Biochemist: What surface does this minibinder cover on its target, a DUF86 domain-containing protein from Sphingobium?

The target sequence is: MRIADRDANRLELILQLIADIERRLATMTIEMFLADRDERDLTAYRLATIGEETRQLSDALKNRHDLPWIQIYGMRNVVFHDYVSVDPDLIWGVAKSRLAALEAMCRAELDQHPS

The 78-residue starting binder is: MISKEEAKAEILAIMKSPDAGDREFGFLLYNAFTGVMEGNKMTKATKAEVKEQAAKHPKYGDFAESLKELLLYVEENN

Co-folded model of the target and the binder:
Amino acid sequence: MRIADRDANRLELILQLIADIERRLATMTIEMFLADRDERDLTAYRLATIGEETRQLSDALKNRHDLPWIQIYGMRNVVFHDYVSVDPDLIWGVAKSRLAALEAMCRAELDQHPS
Amino acid sequence: MISKEEAKAEILAIMKSPDAGDREFGFLLYNAFTGVMEGNKMTKATKAEVKEQAAKHPKYGDFAESLKELLLYVEENN
Repeated sequence: MRIADRDANRLELILQLIADIERRLATMTIEMFLADRDERDLTAYRLATIGEETRQLSDALKNRHDLPWIQIYGMRNVVFHDYVSVDPDLIWGVAKSRLAALEAMCRAELDQHPS
Repeated sequence: MISKEEAKAEILAIMKSPDAGDREFGFLLYNAFTGVMEGNKMTKATKAEVKEQAAKHPKYGDFAESLKELLLYVEENN
């Protein structure tokens, strides 16, 4: 499989995961989120998967965008290694306010490389 | 120079602060720290954000300088 095809597949998965997070949280307050361990764990899993897929994007793609790449894919490390040490409101904050730039980048790349 | 273990412990403690701004700063430091430990280099954008946010959290200023020294050392020796 070509590098561009692998990147496109990852970008589509990242966009789907972002959409899944947004769908689940759209009608939820932070108080509801903090009270619901299943939603916290599900959101954390989705953020970790976004981080891993972002980490595996090609260097060529990443070099076209000035994003805080270390911070984006570092979310995987939080979930896999230090999850019990993280206050759940940080998971909420990332999910509600830190995905927009990544989403915009994914859409821009897919628009330039339609399947 | 602060050890990797001491730096991580302090970062995690900041991430448990009762102050939400402190927790946000701790998360920024955690991501920079773990990225460098995995063999990545900090981008100019990440360095600038860490510098800007460290200035907004002066009670962690000495730690931020110690962490910067550690991360630069690890980057040079990766």

Structural biologist: The surface in question is a patch of helices and connecting loops, mostly in the second half of the target chain. The starting binder has no reliable placement on it. All the structures, and every verdict on whether a substitution helps, harms or leaves binding alone, come from computation rather than measurement.

Biochemist: The first round changes the binder's phenylalanine 27 to isoleucine. What happens?

Structural biologist: It is predicted to diminish binding. Neither version of this second-helix position gives a dependable pose, so contacts cannot say why. The start remains the running best.

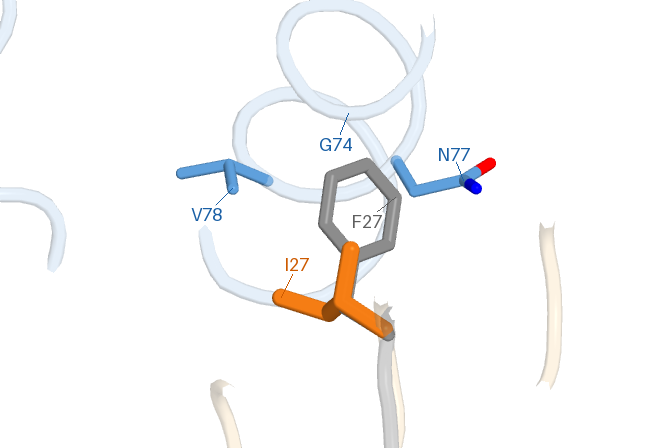
Phenylalanine 27 to isoleucine, with the old binder overlaid on the new pose, the old side chain gray, the new one orange, and target Gly74, Asn77 and Val78 blue. Each close-up shows one of several predicted models, with close polar atoms joined by dashes; the description keeps to bonds found in a majority of the models.

Biochemist: And glutamate 49 to histidine, in the binder's third helix?

Structural biologist: Predicted binding is essentially unchanged. The binder's placement is uncertain with either residue, so this says little about the position, and glutamate stays.

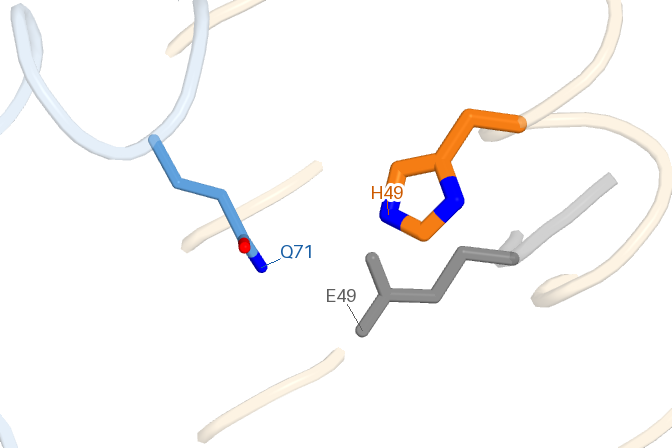
Glutamate 49 to histidine, shown with target Gln71.

Biochemist: What about asparagine 40 to tyrosine, in a binder loop?

Structural biologist: That is predicted to boost binding greatly. Where there was no trustworthy pose, Tyr40 now hydrogen-bonds to the target's Arg55 and lies against that residue, Ile70 and Tyr73. A broad ring with a polar tip suits this mixed patch and plausibly anchors the binder in a way the short asparagine cannot. This becomes the running best.

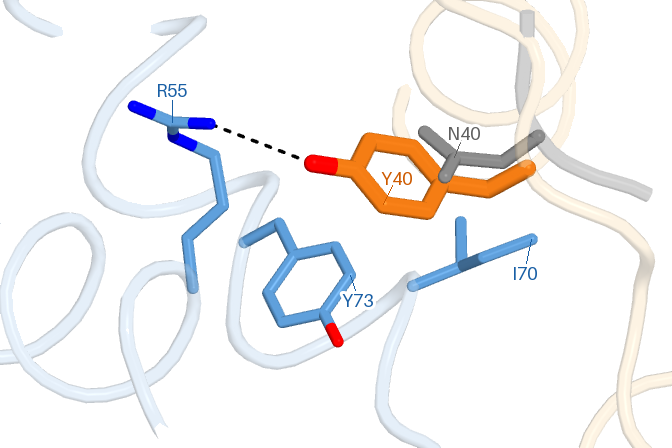
Asparagine 40 to tyrosine, with target Arg55, Ile70 and Tyr73.

Biochemist: With Tyr40 in place, how does glutamate 24 to methionine fare in the second helix?

Structural biologist: It makes a better predicted binder. Glutamate only grazes the target's Arg98, whereas methionine settles against Leu90, Gly93 and Val94, a nonpolar surface that probably prefers an uncharged, greasy partner. Elsewhere, binder Leu28 gains a backbone hydrogen bond to target Gln71, while binder Tyr30 loses one to the backbone of target Asn77. Met24 joins Tyr40 in the running best.

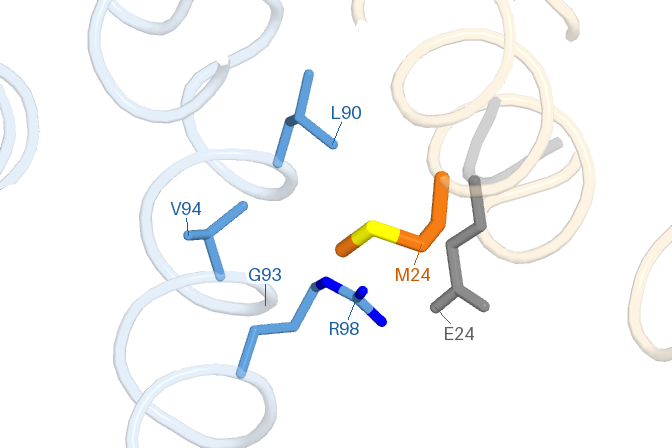
Glutamate 24 to methionine, with target Leu90, Gly93, Val94 and Arg98.

Biochemist: Farther along that helix, what does valine 36 to methionine do?

Structural biologist: The predicted effect is strongly negative. Both residues merely brush the target's Ile70, so the extra length adds nothing there. Other contacts rearrange, and binder Asn31 loses its hydrogen bond to target Asn77. The longer side chain may disturb how the helix sits. Valine is kept.

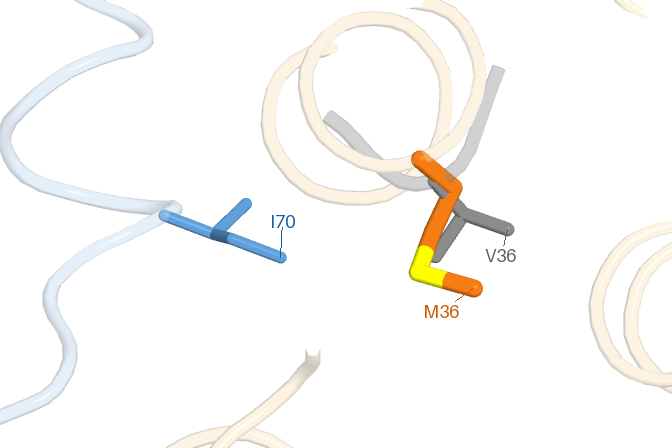
Valine 36 to methionine, with target Ile70.

Biochemist: How about leucine 28 to threonine, also in the second helix?

Structural biologist: That variant is a much poorer predicted binder. The backbone hydrogen bond to the target's Gln71 survives, but leucine's packing against that residue is gone. Threonine is probably too short to replace it, and its branching near the backbone is less suited to a helix. Leucine stays.

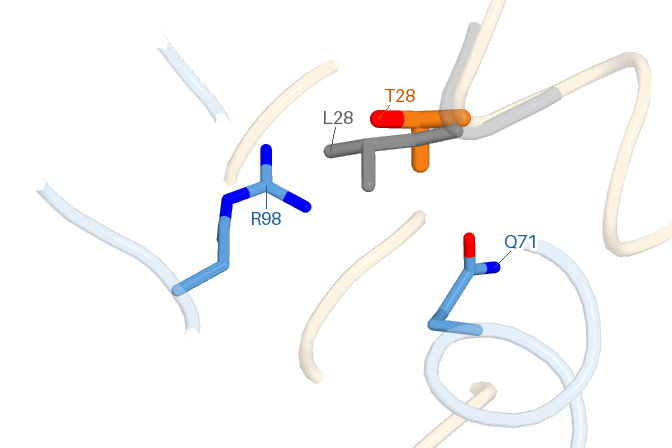
Leucine 28 to threonine, with target Gln71 and Arg98.

Biochemist: The next round takes threonine 46 to leucine, in the third helix. What is the result?

Structural biologist: It is predicted to diminish binding sharply. Threonine rests against the target's Pro68 and Ile70, and with leucine the binder has no reliable pose. There may be too little room for a larger side chain, however hydrophobic the surface. The running best is unchanged.

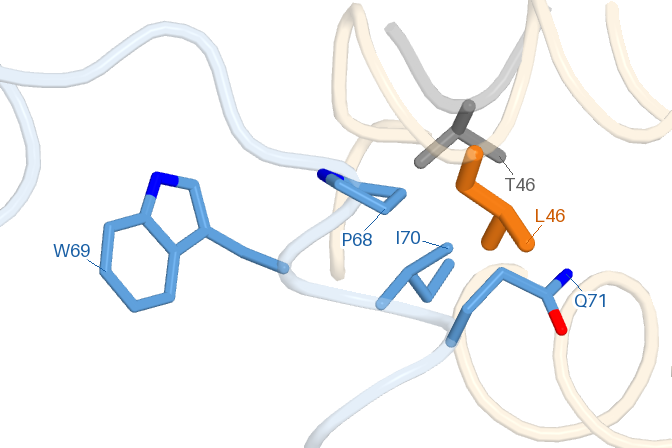
Threonine 46 to leucine, with the variant overlaid on the earlier pose beside target Pro68, Trp69, Ile70 and Gln71.

Biochemist: And arginine 23 to valine, early in the second helix?

Structural biologist: The predicted effect is large and negative. Arginine forms salt bridges with the target's Asp87 and Asp89. Valine has neither the charge nor the reach for that acidic pair, which may be why the binder's placement becomes uncertain. Arginine is retained.

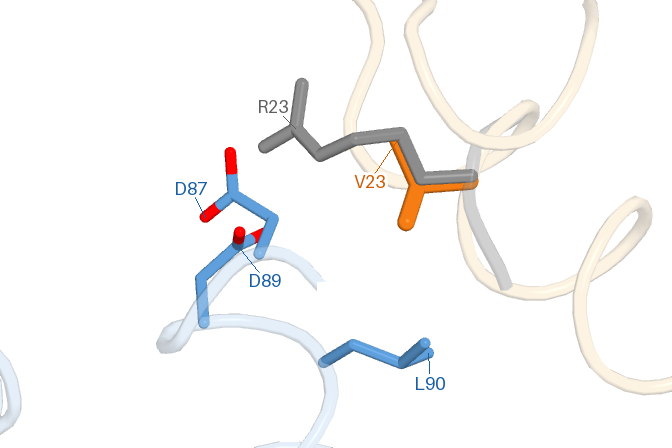
Arginine 23 to valine, with the variant overlaid on the earlier pose beside target Asp87, Asp89 and Leu90.

Biochemist: What follows from threonine 43 to leucine, in the loop before the third helix?

Structural biologist: Predicted binding falls steeply. Threonine hydrogen-bonds to the backbone of the target's Leu67, and the leucine variant has no convincing pose. Its side chain cannot make that bond, so the loop may lose a tether. Threonine stays.

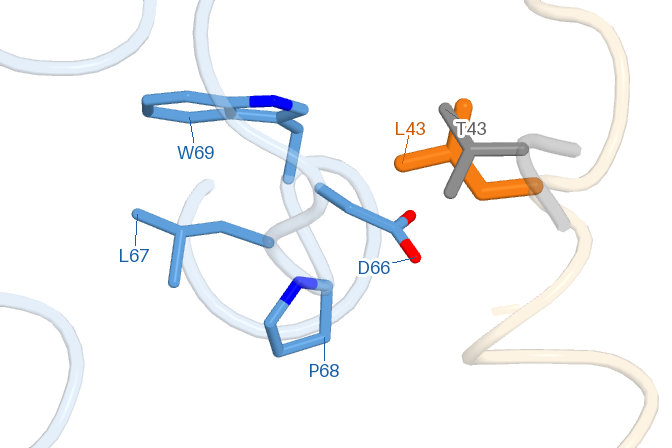
Threonine 43 to leucine, with target Asp66, Leu67, Pro68 and Trp69.

Biochemist: Back in the second helix, what about asparagine 31 to valine?

Structural biologist: It gives a far poorer predicted binder. Asparagine hydrogen-bonds to the target's Gln71 and Asn77 and fits against Gly74. With valine the binder adopts a different pose, in which this residue meets target Asp41. The amide, able both to donate and to accept hydrogen bonds, seems to help set the binder's position, and it is kept.

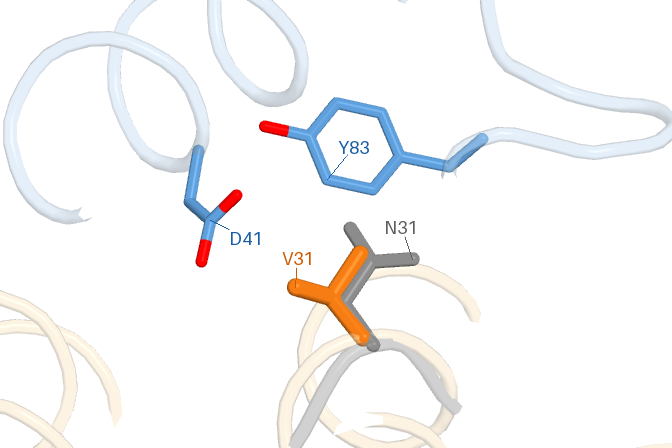
Asparagine 31 to valine, with the old binder overlaid on the new pose beside target Asp41 and Tyr83.

Biochemist: One residue along, how does alanine 32 to glycine do?

Structural biologist: This substitution is predicted to diminish binding. Either residue only skims the target's Ile70 and Gln71, so direct contacts explain little. Glycine may loosen the helix, which would fit the loss of the bond between binder Asn31 and target Asn77. It is not carried forward.

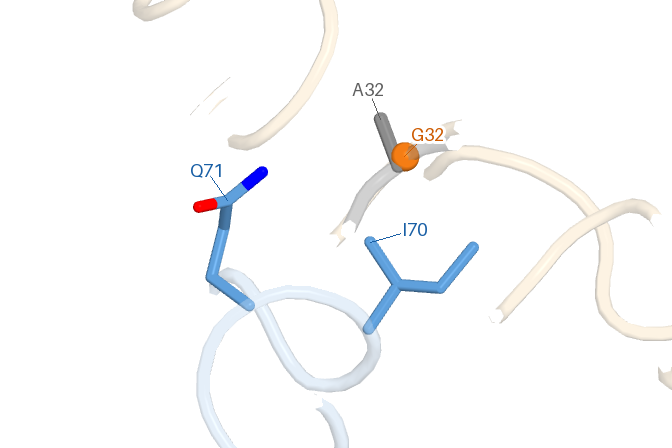
Alanine 32 to glycine, with target Ile70 and Gln71.

Biochemist: And alanine 32 to serine?

Structural biologist: The predicted effect is positive. Serine turns alanine's marginal contact into a hydrogen bond with the target's Gln71. Its hydroxyl apparently finds a polar partner while adding little bulk. The running best now carries Met24, Ser32 and Tyr40.

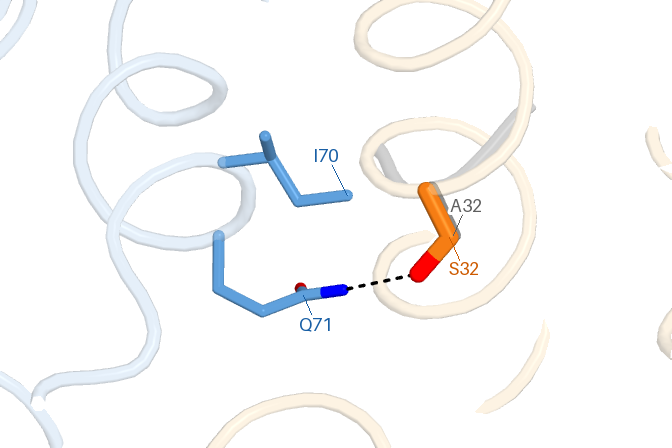
Alanine 32 to serine, with target Ile70 and Gln71.

Biochemist: From there, what does serine 32 to leucine do?

Structural biologist: It is predicted to diminish binding greatly. Leucine gives up the hydrogen bond and hardly meets the target's Ile70 or Gln71. Among other shifts, binder Arg23 loses its salt bridge to target Asp87, suggesting a disturbance that spreads along the helix. Serine stays.

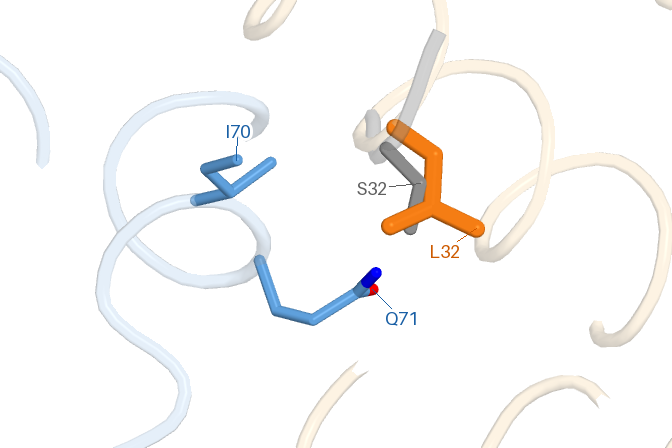
Serine 32 to leucine, with target Ile70 and Gln71.

Biochemist: What about serine 32 to methionine?

Structural biologist: The predicted effect is roughly neutral. Methionine also lacks the hydrogen bond and only grazes the same target residues, so neither losing that bond nor size alone explains leucine's result. Perhaps a flexible, unbranched chain is easier to accommodate. Binder Ala20 gains a contact with target Asp89, while binder Thr46 loses one with target Ile70. The running best keeps serine.

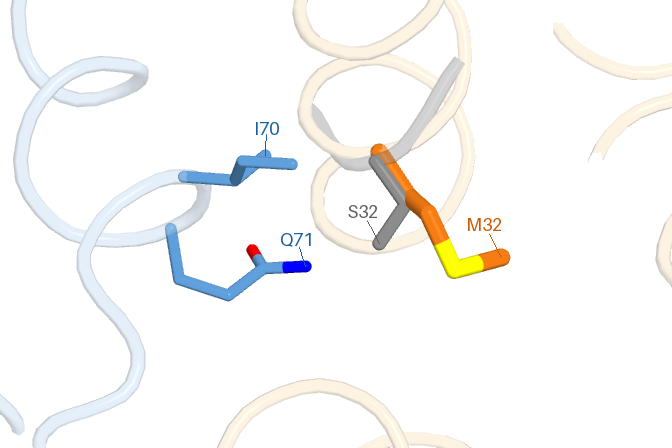
Serine 32 to methionine, with target Ile70 and Gln71.

Biochemist: How does the round with tyrosine 30 to alanine turn out, in the same helix?

Structural biologist: The variant is a much poorer predicted binder. Tyrosine lies against the target's Asn77, His81 and Asp82 and hydrogen-bonds to Asp82, whereas alanine makes no consistent contact. Binder Lys8 and Leu12 also lose hold of that aspartate, so the ring probably supports this whole edge of the interface. Tyrosine remains.

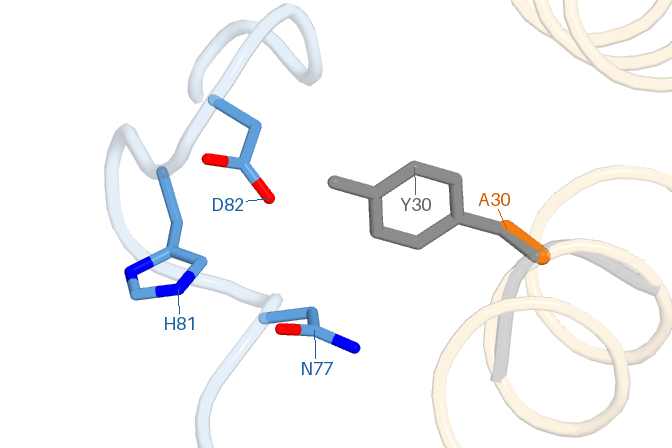
Tyrosine 30 to alanine, with target Asn77, His81 and Asp82.

Biochemist: And asparagine 31 to methionine?

Structural biologist: Predicted binding drops sharply. In place of asparagine's hydrogen bonds to the target's Gln71 and Asn77, there is no dependable pose at all. A short and a long nonpolar replacement both fare badly, which points to a need for polar bonding here. Asparagine stays.

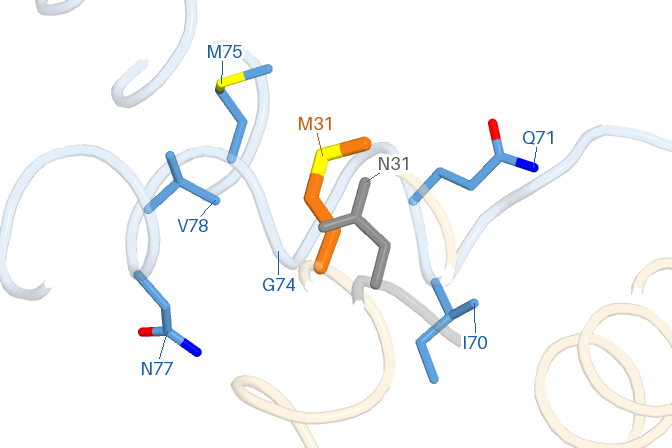
Asparagine 31 to methionine, with target residues including Gln71, Gly74 and Asn77.

Biochemist: Returning to the loop, what happens with threonine 43 to lysine?

Structural biologist: The predicted effect is negative. Lysine loses the bond to the backbone of the target's Leu67 and just brushes Asn63. Binder Leu12 and Tyr30 also lose their contacts with target Asp82. Taken with the leucine variant here, this suggests that a short hydroxyl-bearing side chain fits best, and threonine is retained.

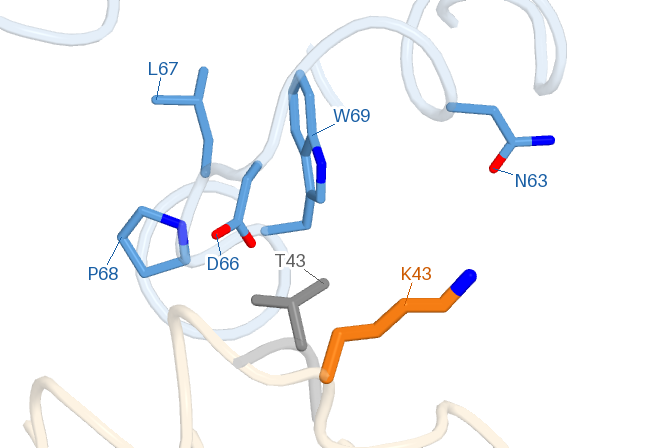
Threonine 43 to lysine, with target residues including Asn63, Asp66 and Leu67.

Biochemist: Which design ranks highest overall?

Structural biologist: The one combining glutamate 24 to methionine, alanine 32 to serine and asparagine 40 to tyrosine. It is a far better predicted binder than the start, and its interface is modelled with confidence.

Its sequence is: MISKEEAKAEILAIMKSPDAGDRMFGFLLYNSFTGVMEGYKMTKATKAEVKEQAAKHPKYGDFAESLKELLLYVEENN

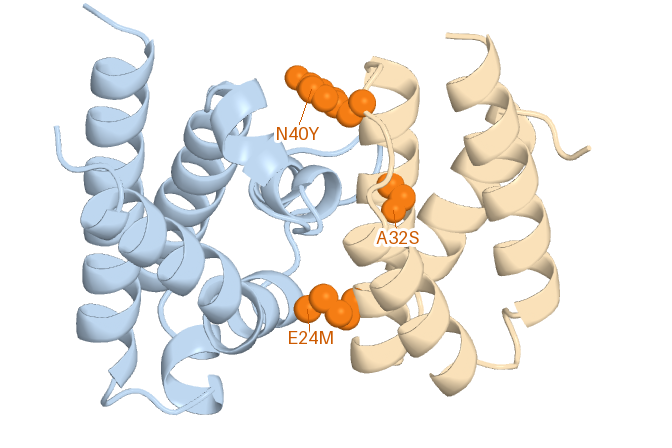
The whole final complex, with the target pale blue, the binder pale orange, and the side chains that differ from the start as orange spheres.

Biochemist: So what does this target want from a binder?

Structural biologist: The predictions favor a second helix whose chemistry follows the surface beneath it. That means a positive charge at binder position 23 for target Asp87 and Asp89, and a nonpolar chain at 24 for target Leu90, Gly93 and Val94. Around target Gln71, they favor leucine at 28 for packing, asparagine at 31 for hydrogen bonds that also reach target Asn77, and serine at 32, where methionine does about as well.

On the flanks, the predictions favor tyrosines: binder Tyr30 against target His81 and Asp82, and binder Tyr40 against target Arg55, Ile70 and Tyr73. Compact threonines at 43 and 46 suit the target's Leu67 backbone and Pro68, respectively. The final model also has salt bridges from binder Lys8, Glu38 and Glu49 to target Asp82, Arg76 and Arg98, in that order, though no round establishes their worth. Binder Phe27 covers target Val78, Leu90 and Val94, but its only comparison comes without a reliable pose.

The predictions argue against replacing the polar groups at 23, 31 and 43 with hydrophobic ones, trimming Leu28 or Tyr30, lengthening the side chains at 36, 43 or 46, and placing glycine or leucine at 32. Added bulk is favored where it meets a matching surface and leaves the main polar anchors in place.